Interviewer: The target, a four helix bundle protein from Imperialibacter, offers a helical surface where hydrophobic side chains lie among charged ones. How does a nanobody cover the former while satisfying the latter? Here are the sequences, each numbered sequentially, without an antibody scheme.

Target: MKHNFEKLNIWQEAVDLAVEVCLEVDNSRNFALKDQLTRSSISVPSNIAEGCERQTPKEFSRFLNISGGSAGEVRTQLIIAKRINQIDESKADSLVDRYRKLSSQIYAFKKKLEV

Starting nanobody: QVQLVESGGGLVQPGGSLRLSCAASGSISDIRLMGWYRQAPGKQRELVAHILISGSATYADSVKGRFTISRDNAKNTVYLQMNSLKPEDTAVYYCNERSFYLSPRDESLTQVGNSWGQGTQVTVSS

Modelled complex:
Amino acid sequence: MKHNFEKLNIWQEAVDLAVEVCLEVDNSRNFALKDQLTRSSISVPSNIAEGCERQTPKEFSRFLNISGGSAGEVRTQLIIAKRINQIDESKADSLVDRYRKLSSQIYAFKKKLEV
Amino acid sequence: QVQLVESGGGLVQPGGSLRLSCAASGSISDIRLMGWYRQAPGKQRELVAHILISGSATYADSVKGRFTISRDNAKNTVYLQMNSLKPEDTAVYYCNERSFYLSPRDESLTQVGNSWGQGTQVTVSS
């Protein structure tokens, strides 16, 4: 039986992105970058799940804001990783684009809760 | 436990095509990533392609444009369509899954599964 948050498309995409980021940096010798990307990418789906388990739409919206902020952190860290040649440029560009779309989806979902 | 069963390998001439299938069964609810690796004689096992539940796919440079990975989530099956095959593609092809558990409270993502199939031989030869 799936939890309510497991049915959300934003959560599913967030988990997939987190897995992909973690795999991309798995062999990185830049431990600070690996740690930051790993933590920020996992925070995105974690906050969606946490908010979904709260009792009110207002609390859910608050956690969605945190999740969106974490998605922005990942995008920034991926751009930095690209510029210092720690991740393939094409892969970084693809992930940045997908996180940008995810951020928009999280915002749209939050707006529906606030209506 | 996840069990992986590959099929579709065989002998084919250069320029030919094959379609590999891999069906997952068992404790499959945490599978996030499925893919194909290959190992030629005397070489290390290398990634060919993998695909996430979302359908996002990644390919090795050597197969881009020739191979296509796809996934049927309802059947828990992943496919590898291999076109324009070359002798260099000769290898045993292994299906792999990776399962991950997300703990939202701990903000942790833990790999809880990394299973391999038995392999299927692909031979490209005149």

Designer: It needs both shape and charge to match. All structures here, and all verdicts on whether binding rises, falls or holds, are computed rather than measured.

Interviewer: The first trial pairs L52W in CDR2 with F100L in CDR3. What happens?

Designer: L52 lies against target D16, V19 and E20, and F100 against V19. The variant is predicted to bind far more weakly, with no reliable docked structure. Tryptophan may be too bulky, or leucine may cover V19 poorly. The starting design remains the parent sequence, the best so far.

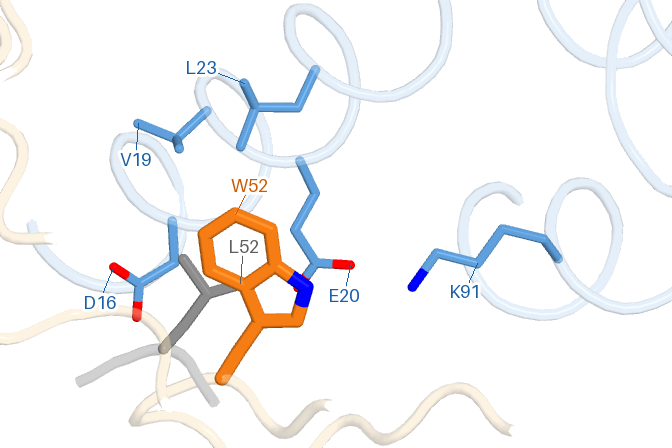
L52W near target D16, V19 and E20, with the old side chain gray, the new one orange and target residues blue. The close-ups each come from a single predicted structure, whose polar contacts are dashed; the text follows the consensus of the predictions, so the two can differ.

Interviewer: What about S56G with S108T?

Designer: S56 in CDR2 hydrogen bonds to target E20 and R98, while S108 in CDR3 grazes target I42. The predicted effect is positive, and both are kept. G56 gives up those bonds and T108 still only grazes, but binder S54 gains a hydrogen bond to target E13. Glycine may let the loop settle, though neither substitution is isolated.

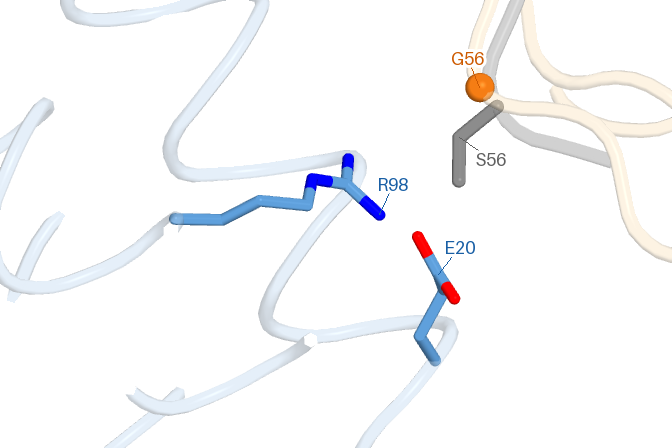
S56G near target E20 and R98.

Interviewer: And R32V, in CDR1?

Designer: R32 hydrogen bonds to target Q12's side chain and backbone, rests on V15 and forms a salt bridge with D16. The substitution is expected to reduce affinity sharply. Valine makes no lasting contact, presumably lacking the reach and charge, and new contacts elsewhere do not compensate.

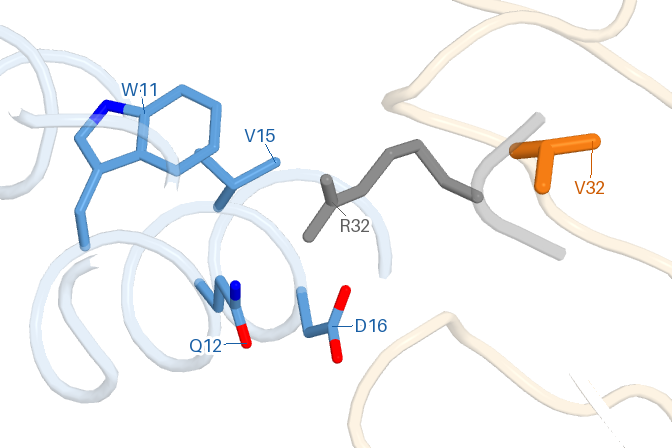
R32V near target Q12, V15 and D16.

Interviewer: How do L33Y and I53P fare?

Designer: L33 in CDR1 only brushes target L23, and I53 in CDR2 brushes target Q12 and D16. The pair is much less likely to bind, by the model, which cannot place it confidently. Such light contacts explain little; proline's rigid backbone or tyrosine's bulk might distort a loop.

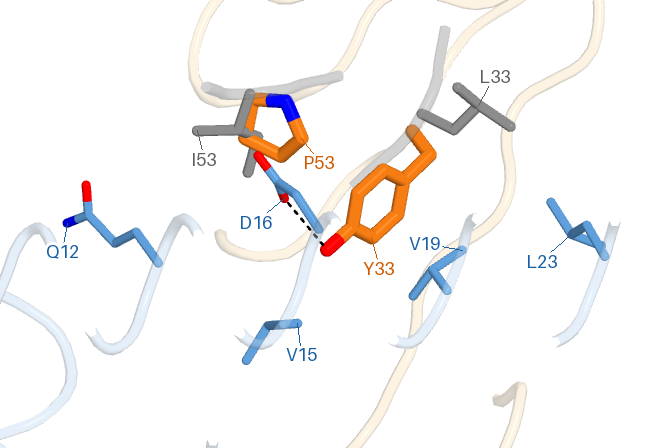
L33Y and I53P near target Q12, D16 and L23.

Interviewer: What follows from R32K with T108N?

Designer: R32 engages target Q12, V15 and D16, whereas T108 hardly meets target I42. The variant scores far below the parent sequence and has no dependable pose. Lysine keeps the charge but lacks arginine's flat, multiply hydrogen-bonding tip, which may matter, although N108 could also be responsible.

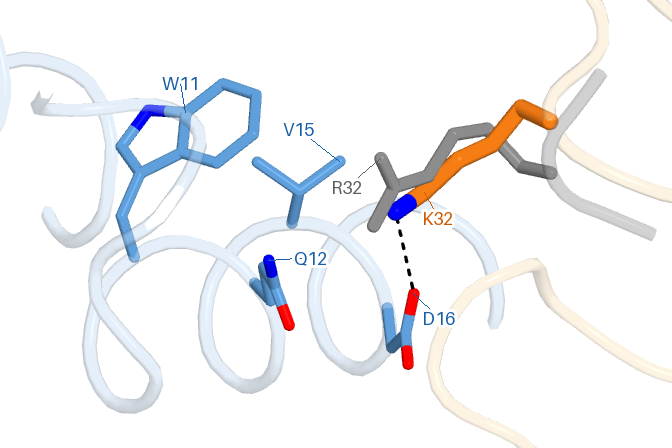
R32K near target Q12, V15 and D16.

Interviewer: Suppose we combine R32H, L33I, S54D and F100Y?

Designer: Besides R32's network, these affect L33's light touch on target L23, S54's hydrogen bonds to target E13 and D16, and F100's packing on target V19. Predicted binding is far weaker, and the docking is uncertain. Aspartate beside two target acids could be repelled, but any of the four may contribute.

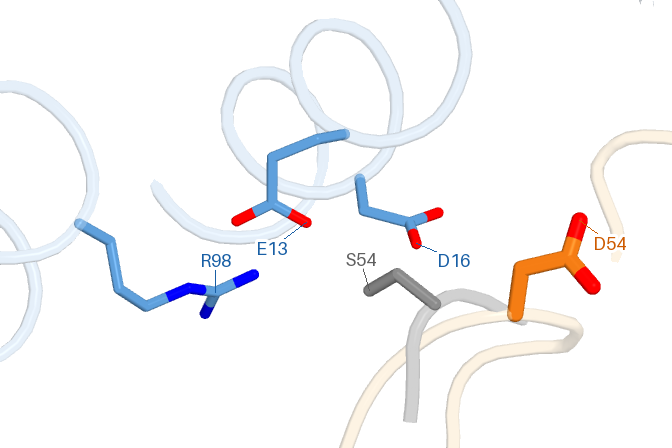
S54D near target E13 and D16.

Interviewer: What does E107R do in CDR3?

Designer: E107 sits against target S43 and S46. This variant is predicted to bind more tightly and becomes the parent sequence. Arginine stays on target S46, hydrogen bonds to N47 and forms a salt bridge with E50. The likely benefit is a long, positive side chain reaching an acid that glutamate would repel.

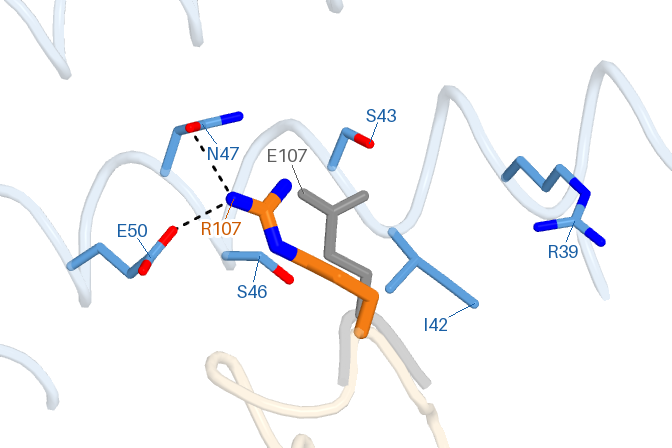
E107R near target S46, N47 and E50.

Interviewer: Consider I53M, S54G, G56R and F100Y together.

Designer: I53 skims target D16, S54 bonds to target E13 and D16, G56 skims target E20 and R98, and F100 covers target V19. The predicted effect is strongly negative. M53 adds packing on target Q12 and V15, and Y100 stays on V19, but G54 retains only a backbone bond to D16. R56 pairs with target E13 while crowding the like-charged target R98, and binder R32 leaves Q12 and V15. Lost bonds and repulsion plausibly outweigh the gains.

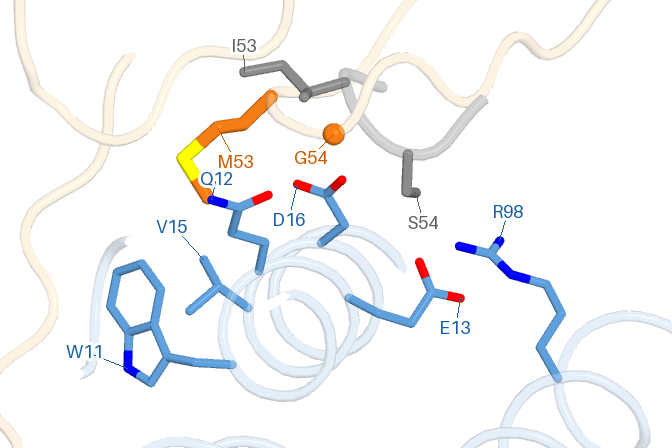
S54G and I53M near target Q12, E13, V15 and D16.

Interviewer: And G56E alone?

Designer: G56 has only marginal contact with target E20 and R98. The substitution is expected to reduce affinity. Glutamate leans on target R98 without a salt bridge, while binder R32 loses a bond to target Q12 and binder S54 loses its bond to target E13. A long side chain here may displace its neighbours.

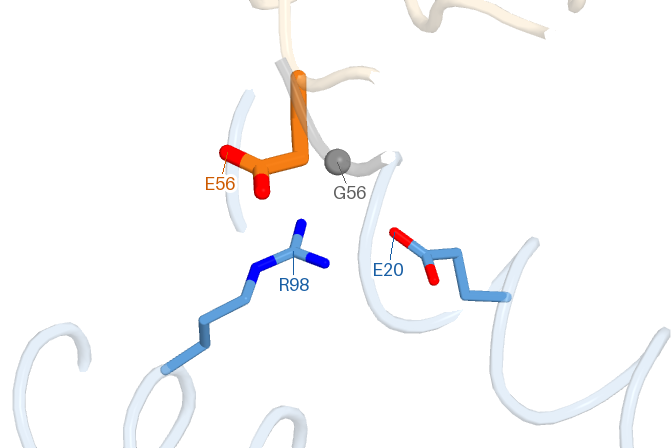
G56E near target E20 and R98.

Interviewer: What about R32Q, F100Y, L102I and R107T?

Designer: R32 holds target Q12, V15 and D16. In CDR3, F100 covers target V19, L102 meets target W11 and P45, and R107 engages target S46, N47 and E50. The variant is far less likely to bind, by the model, and no trustworthy pose emerges. Removing two salt-bridging arginines is a plausible cause, though not an isolated one.

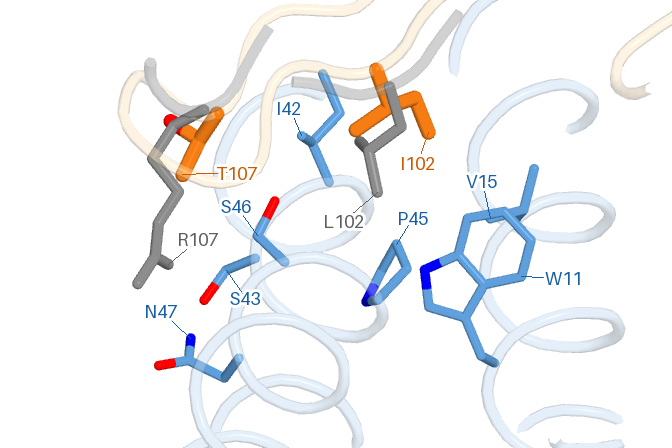
L102I and R107T near target W11, P45, S46 and N47.

Interviewer: How does L52F with S54T compare?

Designer: L52 lies over target D16, V19 and E20, and S54 bonds to target E13 and D16. The pair scores above the parent sequence and is carried forward. F52 covers the same residues, T54 keeps the bonds and adds packing on target Q12, and binder F100 now reaches target L23. Modest extra bulk probably fills space while preserving the useful hydroxyl.

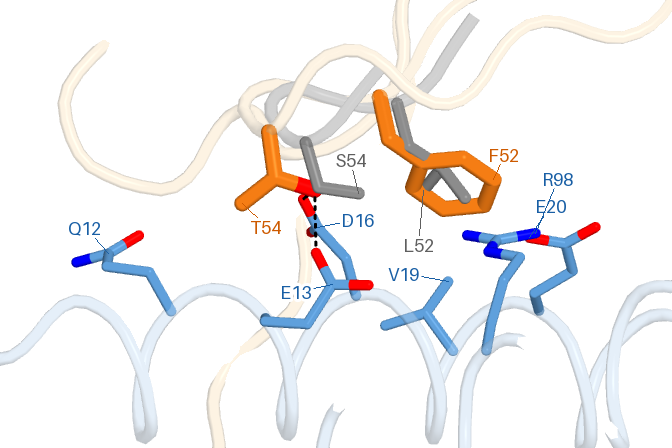
S54T and L52F near target Q12, E13, D16, V19 and E20.

Interviewer: Take M34R, I53D, G56S and L102F.

Designer: M34 in CDR1 has no lasting target contact, I53's backbone bonds to target D16, G56 grazes target R98, and L102 meets target W11 and P45. Together they are expected to enhance affinity, so all four stay. F102 spreads across target W11, V15, P45 and S46, and the restored S56 bonds to target R98, while R34 and D53 make no stable contact. Binder H50 and T58 gain bonds to target E20, and binder I31 packs on V15 as R32 releases Q12 and V15. The broader aromatic coverage may help, but credit cannot be assigned.

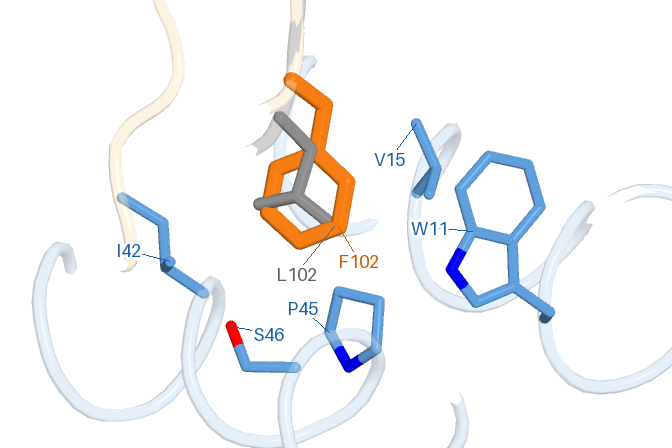
L102F near target W11, V15, P45 and S46.

Interviewer: What comes of I31V, H50K, T58N and R107S?

Designer: I31 rests on target V15, H50 and T58 in CDR2 bond to target E20, and R107 engages target S43, S46, N47 and E50. The variant is predicted to bind more weakly. V31 keeps V15 and K50 forms a salt bridge with E20, but N58 makes only glancing contacts and S107 bonds only to S46. Losing the E50 salt bridge probably contributes.

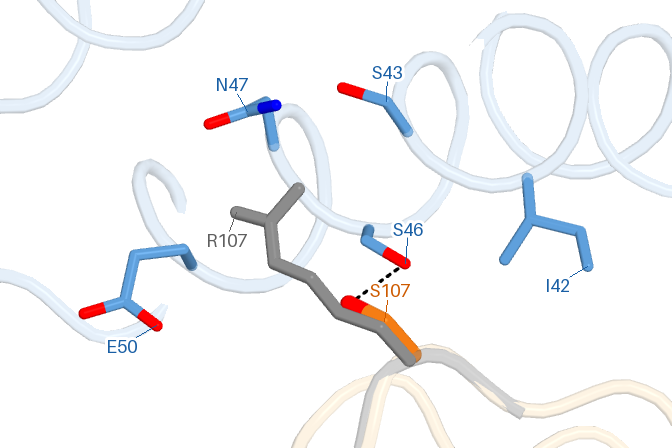
R107S near target S43, S46, N47 and E50.

Interviewer: And F52G, S56Q, T58D and L109I?

Designer: F52 covers target D16, V19 and E20, S56 bonds to target R98, T58 to target E20, and L109 in CDR3 nestles against target A18, V19 and I42. The predicted effect is negative. I109 keeps those partners, but G52 scarcely reaches D16, and Q56 packs without bonding. D58 pairs with target K91 yet lies near the like-charged E20. Removing the ring's cover is one likely cost.

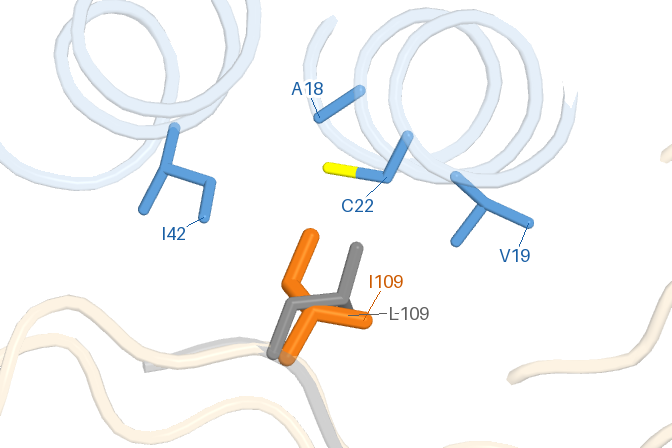
L109I near target A18, V19 and I42.

Interviewer: What about F52N with S56E?

Designer: Again F52 covers target D16, V19 and E20, and S56 bonds to target R98. This pair scores far below the parent sequence. N52 bonds to E20 and E56 forms a salt bridge with target R98, but position 52 no longer covers V19, and binder H50 and T58 lose their E20 bonds. New polar pairs apparently cannot replace that arrangement.

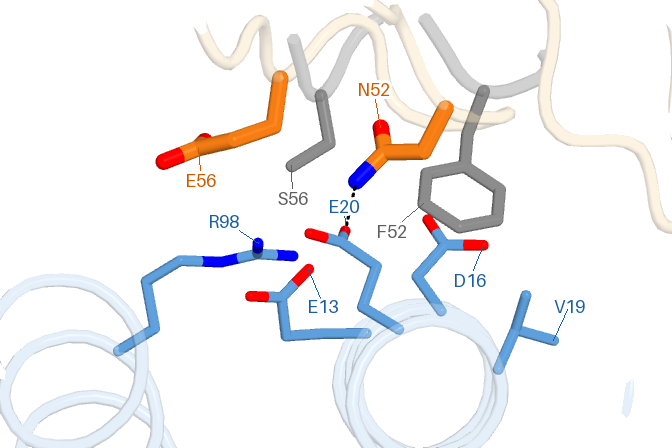
F52N and S56E near target D16, V19, E20 and R98.

Interviewer: And T58E by itself?

Designer: T58 hydrogen bonds to target E20. Predicted affinity is about the same, so threonine stays. Glutamate bonds to target S94 and forms a salt bridge with target R98, but sits close to E20, so attraction and repulsion may cancel.

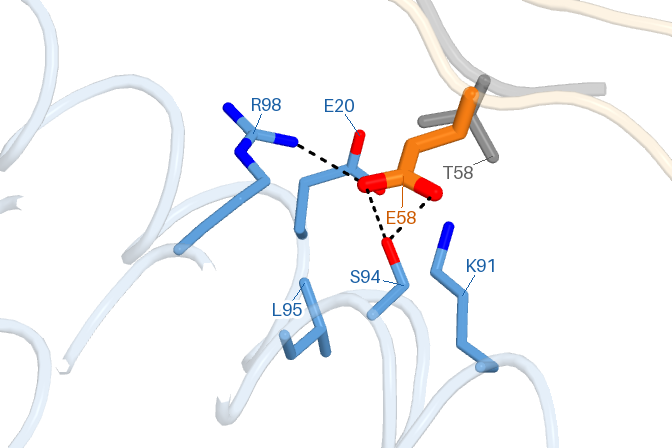
T58E near target E20, S94 and R98.

Interviewer: What about R98K, in the binder's own CDR3?

Designer: Binder R98 packs against target L23. The predicted effect is neutral, and the parent sequence stands. Lysine makes the same contact, suggesting that either side chain's hydrocarbon stem serves.

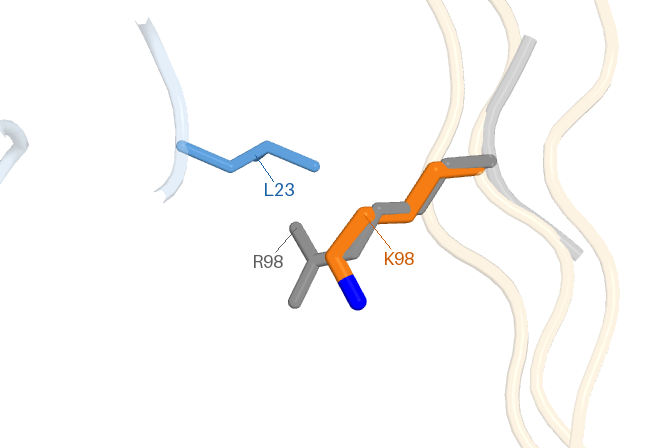
Binder R98K near target L23.

Interviewer: Which design is best overall?

Designer: The one carrying M34R, L52F, I53D, S54T, L102F, E107R and S108T. It is predicted to bind far more tightly than the start, with a confidently modelled interface.

Its sequence: QVQLVESGGGLVQPGGSLRLSCAASGSISDIRLRGWYRQAPGKQRELVAHIFDTGSATYADSVKGRFTISRDNAKNTVYLQMNSLKPEDTAVYYCNERSFYFSPRDRTLTQVGNSWGQGTQVTVSS

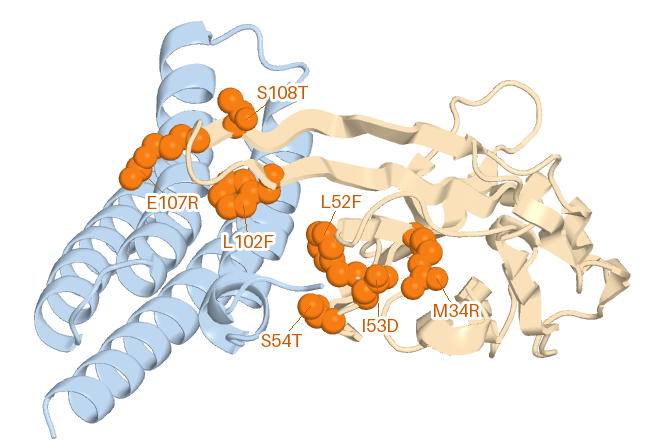
The final complex, with the target pale blue, the binder pale orange and side chains differing from the start as orange spheres.

Interviewer: So what does this target want from a binder?

Designer: The predictions favor hydrophobic cover over target W11, V15, A18, V19, L23, I42 and P45, supplied by binder I31, F52, F100, F102 and L109. Around it, they favor arginine at binder 107 for target E50, a small hydroxyl side chain at 54 for target D16, and hydrogen bonding from binder H50 and T58 to target E20. Binder 56 does best small, as serine or glycine.

They disfavor long side chains at 56, and tryptophan, glycine or asparagine at 52, although most of those came with other substitutions. Every variant replacing binder R32 fares far worse, so keeping it is prudent, even though its contacts fade in the final model. Finally, avoid trading existing packing and hydrogen bonds for a salt bridge, especially where the new charge also lands beside a like one.